User: The target is the DNA repair protein RadC from Eubacteriales.

Target sequence: MRITKYRTELDTNRHNVLVKESAVNYACDSLNNPAAIATMFNSVFGLNRMAEEYVYMLSFSTAFKVLGAFEISHGSIRASLISPREIFIRLLLSGAASFVICHNHPSGICIPSGEDISMTKRLKKCADLMGVQFTDHIIMGDSYYSFQEHKLL

Starting minibinder: MIKSLLEAALSIFQNSENAKQVKKLLKRFMKVLDAMDDGNEEEVKKAIKKFKKRFKKFKKRKKQ

In silico complex, binder last:
């Protein structure tokens, strides 16, 4: 499958647009489970080897095709650092029906913090109001933790 | 048929025929997103209500 990473820019009319940053061919038939998604982020983006915390989003069509990958933030993650606005702008511009949030813990410990849980709950409320499915939040460390697998999404 | 706020916003972005009305709708949608960032649940609900009301008026004018 084709994994395309986008960034957002403002055009001359100050409208948000997606700009392709990179693209790779990734040898996988589907990203339909947490393990497959974690493996892709570690292989393509090296997320489990990052020295800082990064937050990525993966957006999907109604047919569960990957539409894009997005870096949402980097640096320490706090509930106030994850912006629903930035997430939903990118979902809108990519035409997404669903999305996954992925981030790493440089410590290697993939158990979610209280702040990770609070952010996930807040984002889930926003996604429900928008009518887009927030399918999983995946934390990368020495292994991975899936909120979906642990019934927290 | 529009099933979600995101689908409503997408239909607005894809329609450029009435630039002034489209711009007003997009501005109201962005206010929904700004309210979400502020974390004020009541302001989010108010902003969504205003967007939906204006979007319904926009849809009616398009059919005429």
């Amino acid at each position: 499958m084709r994994i395309t990473k986008y960034r957002t820019e403002l055009d001359t009319n100050r409208h948000n647009v997606l700009v392709k940053e990179s693209a790779v061919n990734y040898a996988c038939d589907s990203l339909n489970n947490p393990a497959a998604i974690a493996t892709m982020f570690n292989s393509v983006f090296g997320l489990n080897r990052m020295a800082e915390e990064y937050v990525y989003m993966l957006s999907f069509s109604t047919a569960f095709k990957v539409l894009g990958a997005f870096e949402i933030s980097h640096g320490s993650i706090r509930a106030s650092l994850i912006s629903p606005r930035e997430i939903f702008i990118r979902l809108l511009l990519s035409g997404a029906a669903s999305f996954v949030i992925c981030h790493n813990h440089p410590s290697g410990i993939c158990i979610p913090s209280g702040e990770d849980i609070s952010m996930t709950k807040r984002l889930k409320k926003c996604a429900d109001l928008m009518g887009v499915q927030f399918t999983d939040h995946i934390i990368m460390g020495d292994s991975y933790y899936s909120f979906q697998e642990h019934k927290l999404l | 048929m529009i099933k979600s706020l995101l689908e409503a916003a997408l239909s607005i972005f894809q329609n450029s025929e009435n630039a002034k009305q489209v711009k007003k709708l997009l501005k109201r949608f962005m206010k929904v997103l700004d309210a979400m960032d502020d974390g004020n649940e009541e302001e989010v609900k108010k902003a969504i209500k205003k967007f939906k009301k204006r979007f319904k008026k926009f849809k009616k004018r398009k059919k005429q």

All structures and binding effects discussed here are computer predictions, not measurements.

What does L33→Y do in the binder's second helix?

Model: Predicted affinity falls. L33 lies against the target's R85, F88, I89 and M130, and with tyrosine the complex cannot be modelled reliably. The larger ring may not fit this patch as the starting design sits. That design remains the baseline.

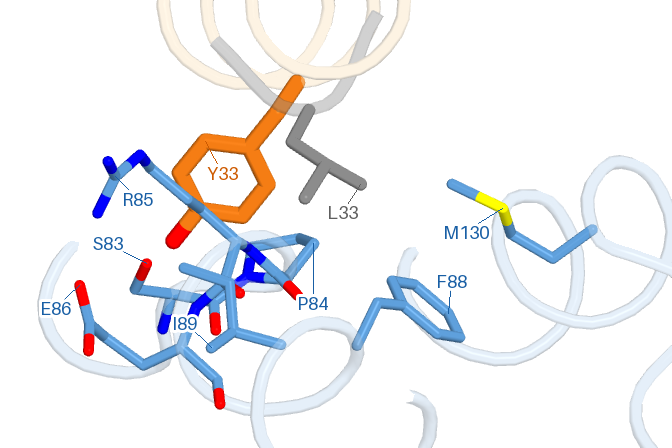
L33→Y overlaid on the earlier pose near target R85, F88, I89 and M130, with the old side chain gray, the new one orange and target residues blue. Only one of the repeated predictions is pictured each time, with dashes for its possible hydrogen bonds; the text goes by what most predictions agree on, which may be fewer bonds.

User: What about F29→Y with D34→T, in the same helix?

Model: Predicted affinity holds about level, so the baseline stays. Tyrosine keeps phenylalanine's contacts with target L92 and M130. Threonine gives up the salt bridge to target R85, and binder E41 loses its own to K125. New contacts from binder K3 to target L91 and M130 may compensate.

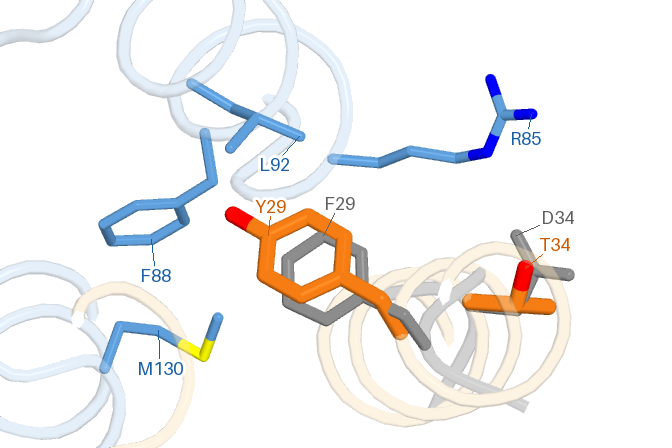
F29→Y and D34→T beside target R85, F88, L92 and M130.

User: And Q14→L in the first helix with L26→Y in the second?

Model: Predicted affinity rises sharply, and this mutant becomes the baseline. Neither original residue has a steady target contact. Y26 now rests against target H15 and hydrogen-bonds to N16, including its backbone, while L14 only grazes V17. Binder L10 also reaches target L93, although L33 loses F88 and M130. Tyrosine's ring and hydroxyl suit this polar strand and plausibly explain the gain, but neither replacement is tested alone.

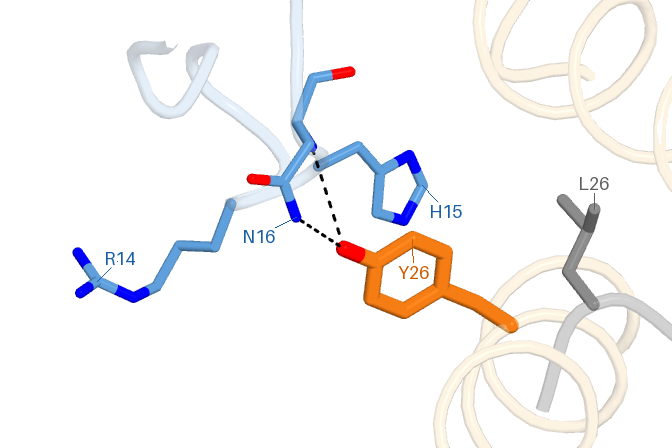
L26→Y beside target R14, H15 and N16.

User: How does L10→F in the first helix fare?

Model: It lowers predicted affinity and is dropped. Leucine touches target L92 and L93, whereas phenylalanine keeps L92 but trades L93 for G95. A glycine offers little nonpolar surface, so this is probably a poor exchange.

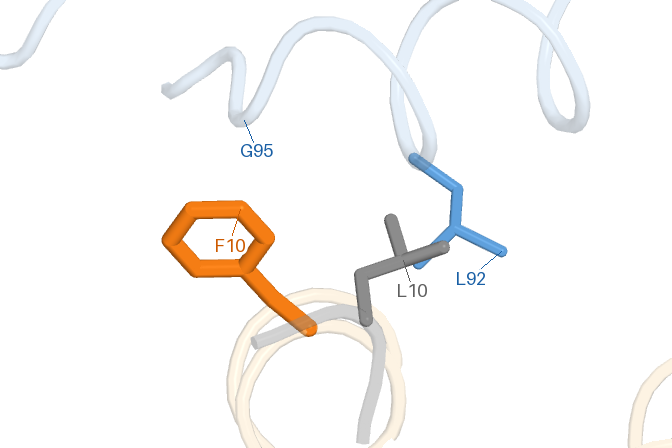
L10→F near target L92 and G95, with the old binder overlaid on the new pose.

User: What happens with K3→E and L10→E, both in that helix?

Model: Predicted affinity falls steeply, leaving the baseline in place. K3 hydrogen-bonds to the backbone of target A96 and touches V132, and glutamate does neither. E10 loses target L93 and puts a charge beside the nonpolar L92. The binder also shifts, and either replacement could be responsible.

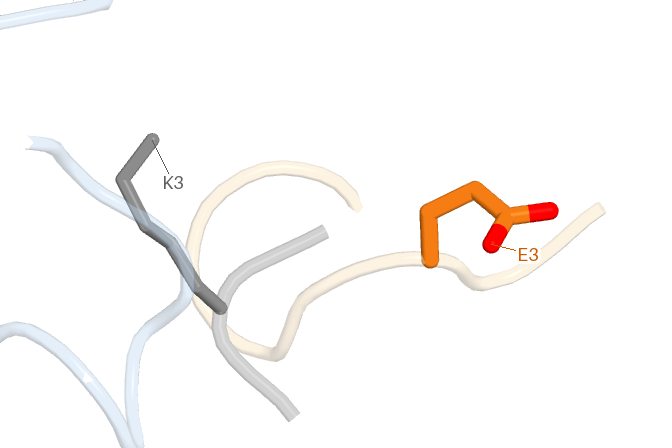
K3→E with the old binder overlaid on the new pose and no target residue close enough to draw.

User: Suppose the first helix takes L10→I and L14→R.

Model: There is little change in predicted affinity, and the baseline stands. I10 swaps target L93 for G95, and R14 also meets G95. The binder shifts, with K3 losing its contacts while S4, L5 and L6 pick up target G131, M130 and L91. These may offset the losses, so leaving L93 need not always be costly.

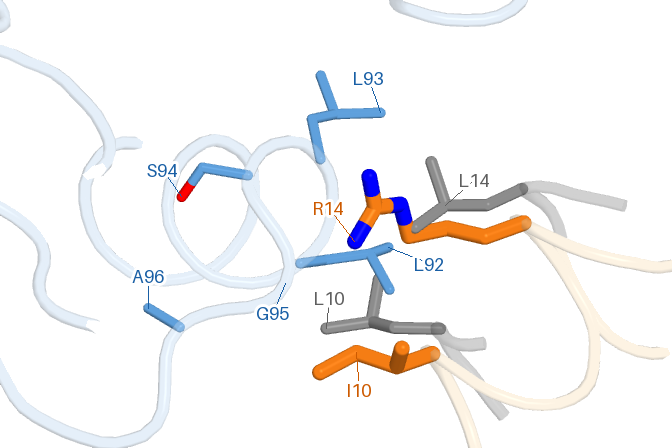
L10→I and L14→R near target L92, L93, G95 and A96, with the old binder overlaid on the new pose.

User: What about Y26→W with F29→Y in the second helix?

Model: A large fall in predicted affinity rules this pair out. No dependable binding arrangement emerges to compare with Y26 at target H15 and N16, or F29 at I89 and L92. Tryptophan is bulkier and lacks tyrosine's hydroxyl, making it the likelier cause, since F29→Y was tolerated in an earlier pair. That remains an inference.

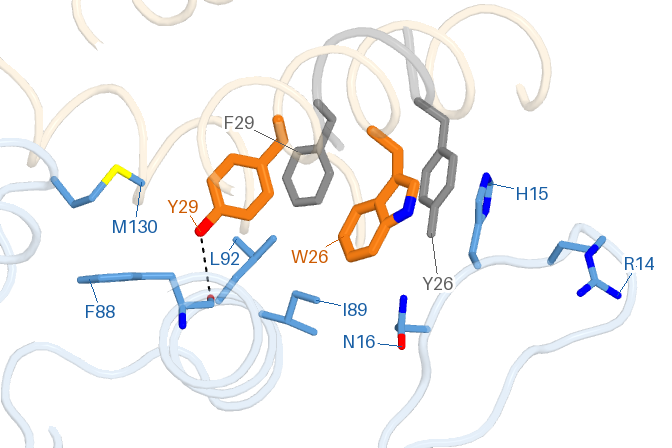
Y26→W and F29→Y with target H15, N16, F88, I89, L92 and M130.

User: And I2→V, at the start of the first helix?

Model: Predicted affinity falls, so I2 stays. Isoleucine reaches target M130, but the shorter valine makes no steady contact. The binder shifts, bringing L5 and L6 to M130 while L10, F13 and F29 lose target L93, H15 and I89. This end of the helix may help position the rest.

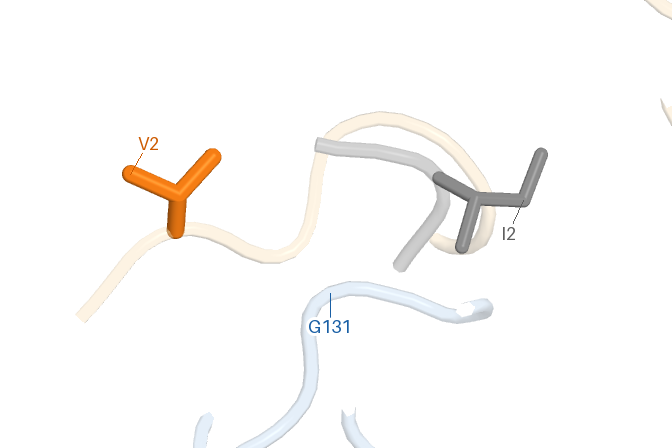
I2→V near target G131, with the old binder overlaid on the new pose.

User: What does L33→Y do in the second helix of the current baseline?

Model: Here predicted affinity rises, and the mutant is the new baseline. In the design carrying L14 and Y26, L33 touches only target R85 and I89. Tyrosine keeps these and extends to F88 and M130, while binder V32 gains M130 and M36 gains P84. The same replacement hurt the starting design, where leucine already reached F88 and M130. The intervening changes may have opened room for the ring.

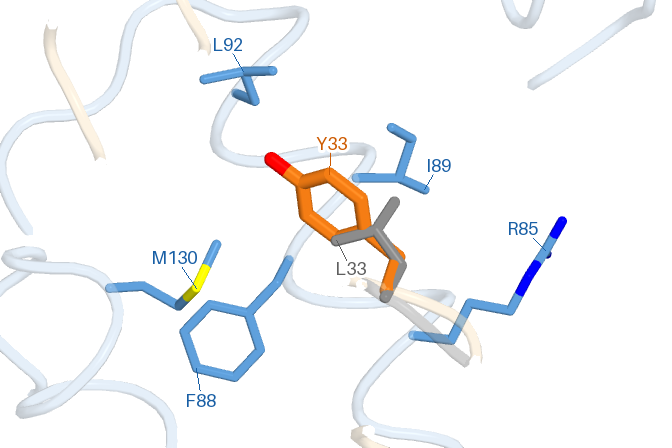
L33→Y among target R85, F88, I89, L92 and M130.

User: How about D37→E, a turn further along?

Model: Predicted affinity plunges, and D37 is kept. Aspartate hydrogen-bonds to target S83 and the backbone of R85, while its own backbone bonds to R122. With glutamate, the binder's placement becomes uncertain. The charge is the same, so the extra carbon probably spoils a precise hydrogen-bond geometry.

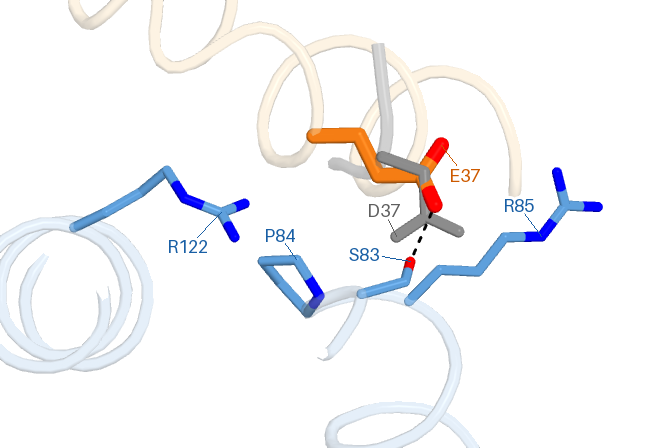
D37→E beside target S83, P84, R85 and R122.

User: What of K3→R in the first helix with M30→E in the second?

Model: Together they cut predicted affinity sharply and are not carried forward. R3 bonds to the backbones of target G95 and A96 but loses lysine's contact with V132. M30 only brushes target N16, R85 and I89, while E30 forms a salt bridge with R85. However, binder Y26 loses its hydrogen bonds to N16, which may outweigh the new pairing.

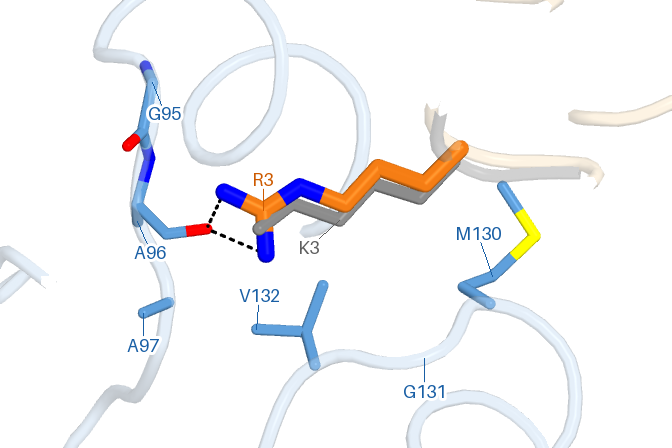
K3→R near target G95, A96, A97 and V132.

User: And E7→I in the first helix with D34→F in the second?

Model: Predicted affinity drops a long way, so the baseline is unchanged. E7 has only a glancing contact with target L92, and D34 forms a salt bridge with R85. The mutant yields no trustworthy complex. Losing the bridge is an incomplete explanation, since an earlier pair tolerated threonine at 34. Phenylalanine's bulk or the isoleucine may be the problem.

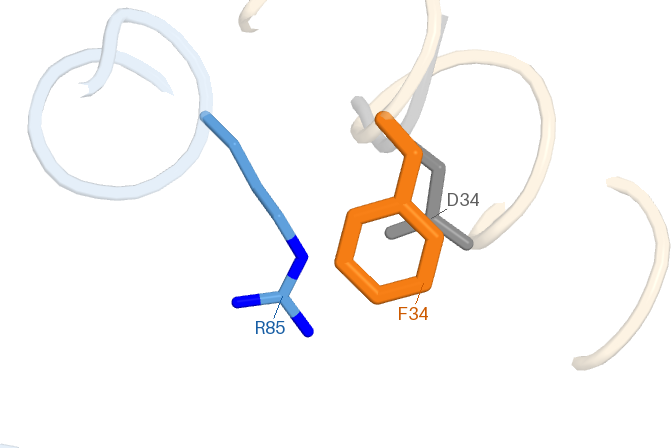
D34→F beside target R85, with the mutant overlaid on the earlier pose.

User: What follows from M36→L in the second helix and K45→R in the third?

Model: Predicted affinity rises, making this the baseline. L36 keeps methionine's contacts with target P84, F88, C126 and M130, though the backbone hydrogen bond to R122 goes. R45 lies against target L129, as lysine did. The less flexible leucine may suit its nonpolar pocket, but the contacts show no clear reason for the gain, and neither replacement is isolated.

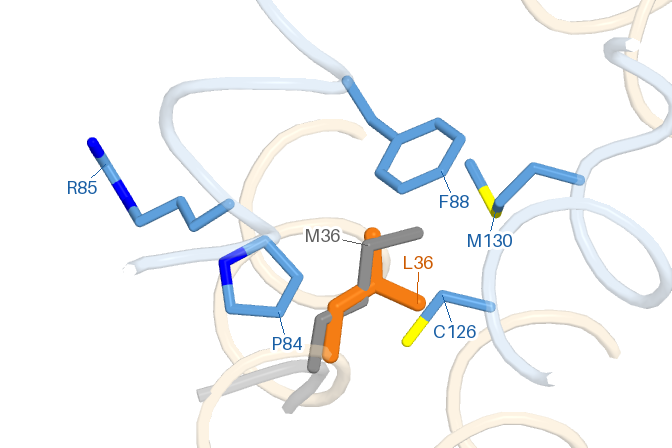
M36→L among target P84, R85, F88, C126 and M130.

User: What about F13→I in the first helix with M30→E in the second?

Model: The pair brings predicted affinity down and is set aside. I13 makes firmer contact with target H15 than F13 does. E30 again pairs with target R85, giving up methionine's contact with I89. Both mutants carrying E30 fare worse, which suggests that a charge suits this spot poorly, though each has a second replacement.

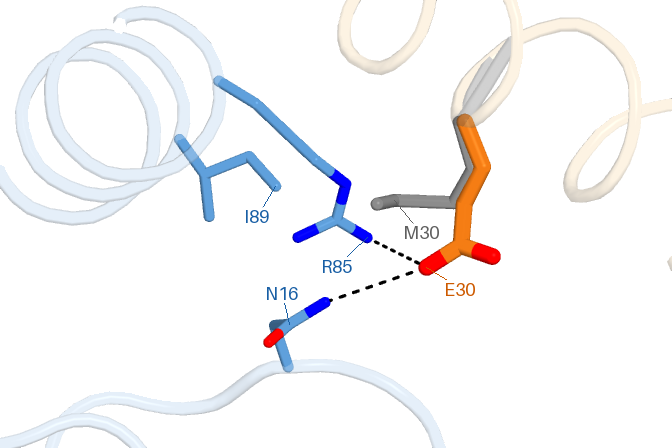
M30→E near target N16, R85 and I89.

User: And L25→T in the second helix?

Model: Predicted affinity falls heavily, so leucine stays. L25 has no steady target contact, yet with threonine the complex is no longer predicted with confidence. The interface does not explain this. Threonine is more polar and less favorable in helices, so it may disturb the binder's fold next to Y26.

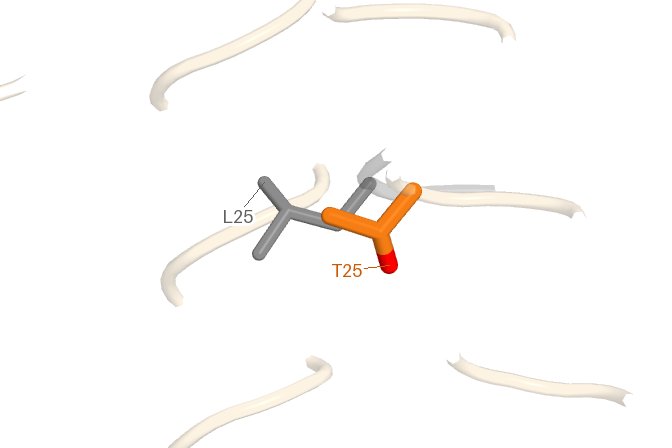
L25→T, with no target residue close enough to draw.

User: What does K3→R do alone in the first helix?

Model: Predicted affinity is essentially unchanged, and the baseline keeps lysine. Arginine exchanges the bond to target A96 and the contact with V132 for a bond to the G131 backbone and a contact with A97. Either long, positive side chain seems able to find a backbone partner. This points toward M30→E as the trouble in their earlier pairing, although the baseline has changed since.

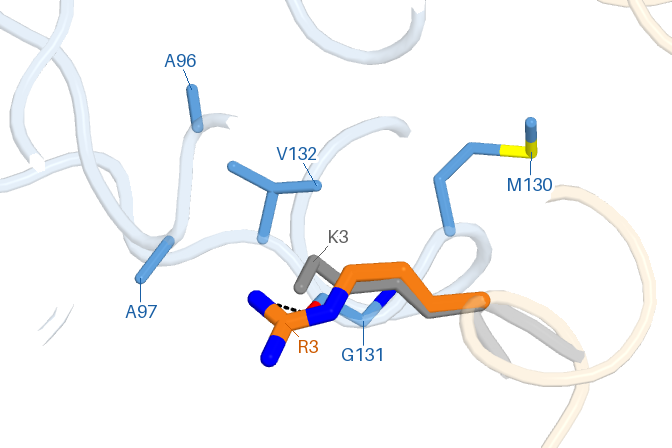
K3→R near target A96, A97, G131 and V132.

User: How about F13→I in the first helix with N18→Q in the following loop?

Model: The result is a steep fall in predicted affinity, and the baseline holds. I13 again sits closer against target H15, and neither residue at 18 touches the target steadily. The contacts do not account for the loss. The binder's own packing or loop shape may suffer.

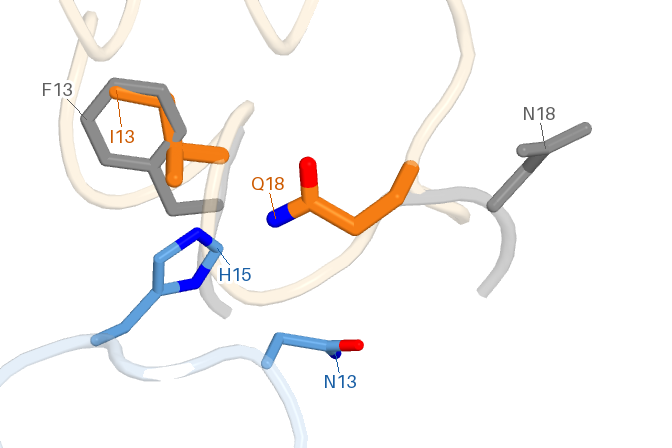
F13→I and N18→Q near target N13 and H15.

User: And S4→E in the first helix with D38→E in the second?

Model: Predicted affinity stays about the same, so neither is adopted. Position 4 has no steady target contact before or after, and D38's marginal contact with target R122 disappears. Both positions appear peripheral enough to accept glutamate.

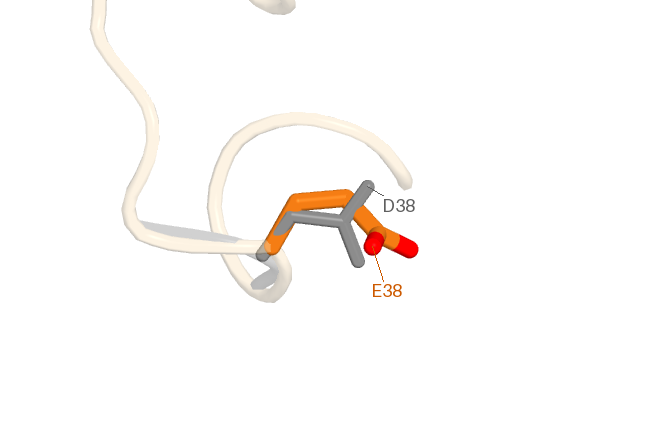
D38→E, with no target residue close enough to draw.

User: Which design is best overall, and what does this target want?

Model: The best carries Q14→L, L26→Y, L33→Y, M36→L and K45→R. Its predicted affinity is far above the starting design's, and its interface is modelled with confidence.

Final sequence: MIKSLLEAALSIFLNSENAKQVKKLYKRFMKVYDALDDGNEEEVRKAIKKFKKRFKKFKKRKKQ

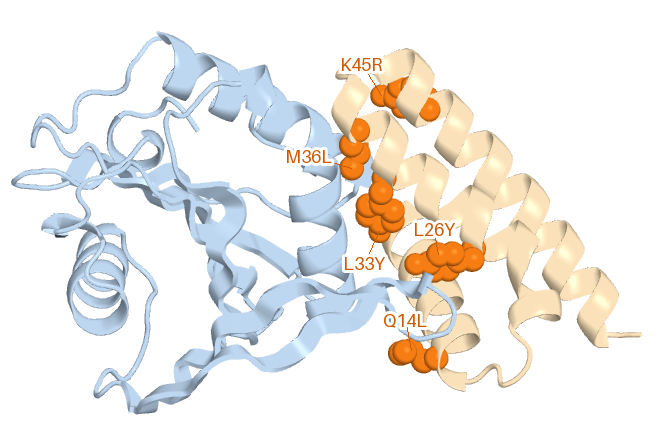
The whole final complex, with the target pale blue, the binder pale orange and side chains that differ from the start shown as orange spheres.

The predictions favor nonpolar cover for the target's F88, I89, L92, L93, L129 and M130. The binder supplies this with I2, L6 and L10 in the first helix, F29, M30, V32, Y33 and L36 in the second, and V44 and the stalk of R45 in the third. Fit matters as well as chemistry: valine at 2 and phenylalanine at 10 lower predicted affinity, and tyrosine at 33 helps only in the design already carrying L14 and Y26.

Around that patch, they favor precise polar partners from the binder: tyrosine at 26 for target H15 and N16, aspartate at 37 for S83 and R85, and lysine or arginine at 3 for the backbone near A96 or G131. Binder D34 pairs with target R85 but appears less essential.

They argue against lengthening D37 or putting threonine at 25, even though that position makes no steady target contact. On the weaker evidence of paired replacements, they also disfavor glutamate at 3, 10 or 30, isoleucine at 13, tryptophan at 26 and phenylalanine at 34.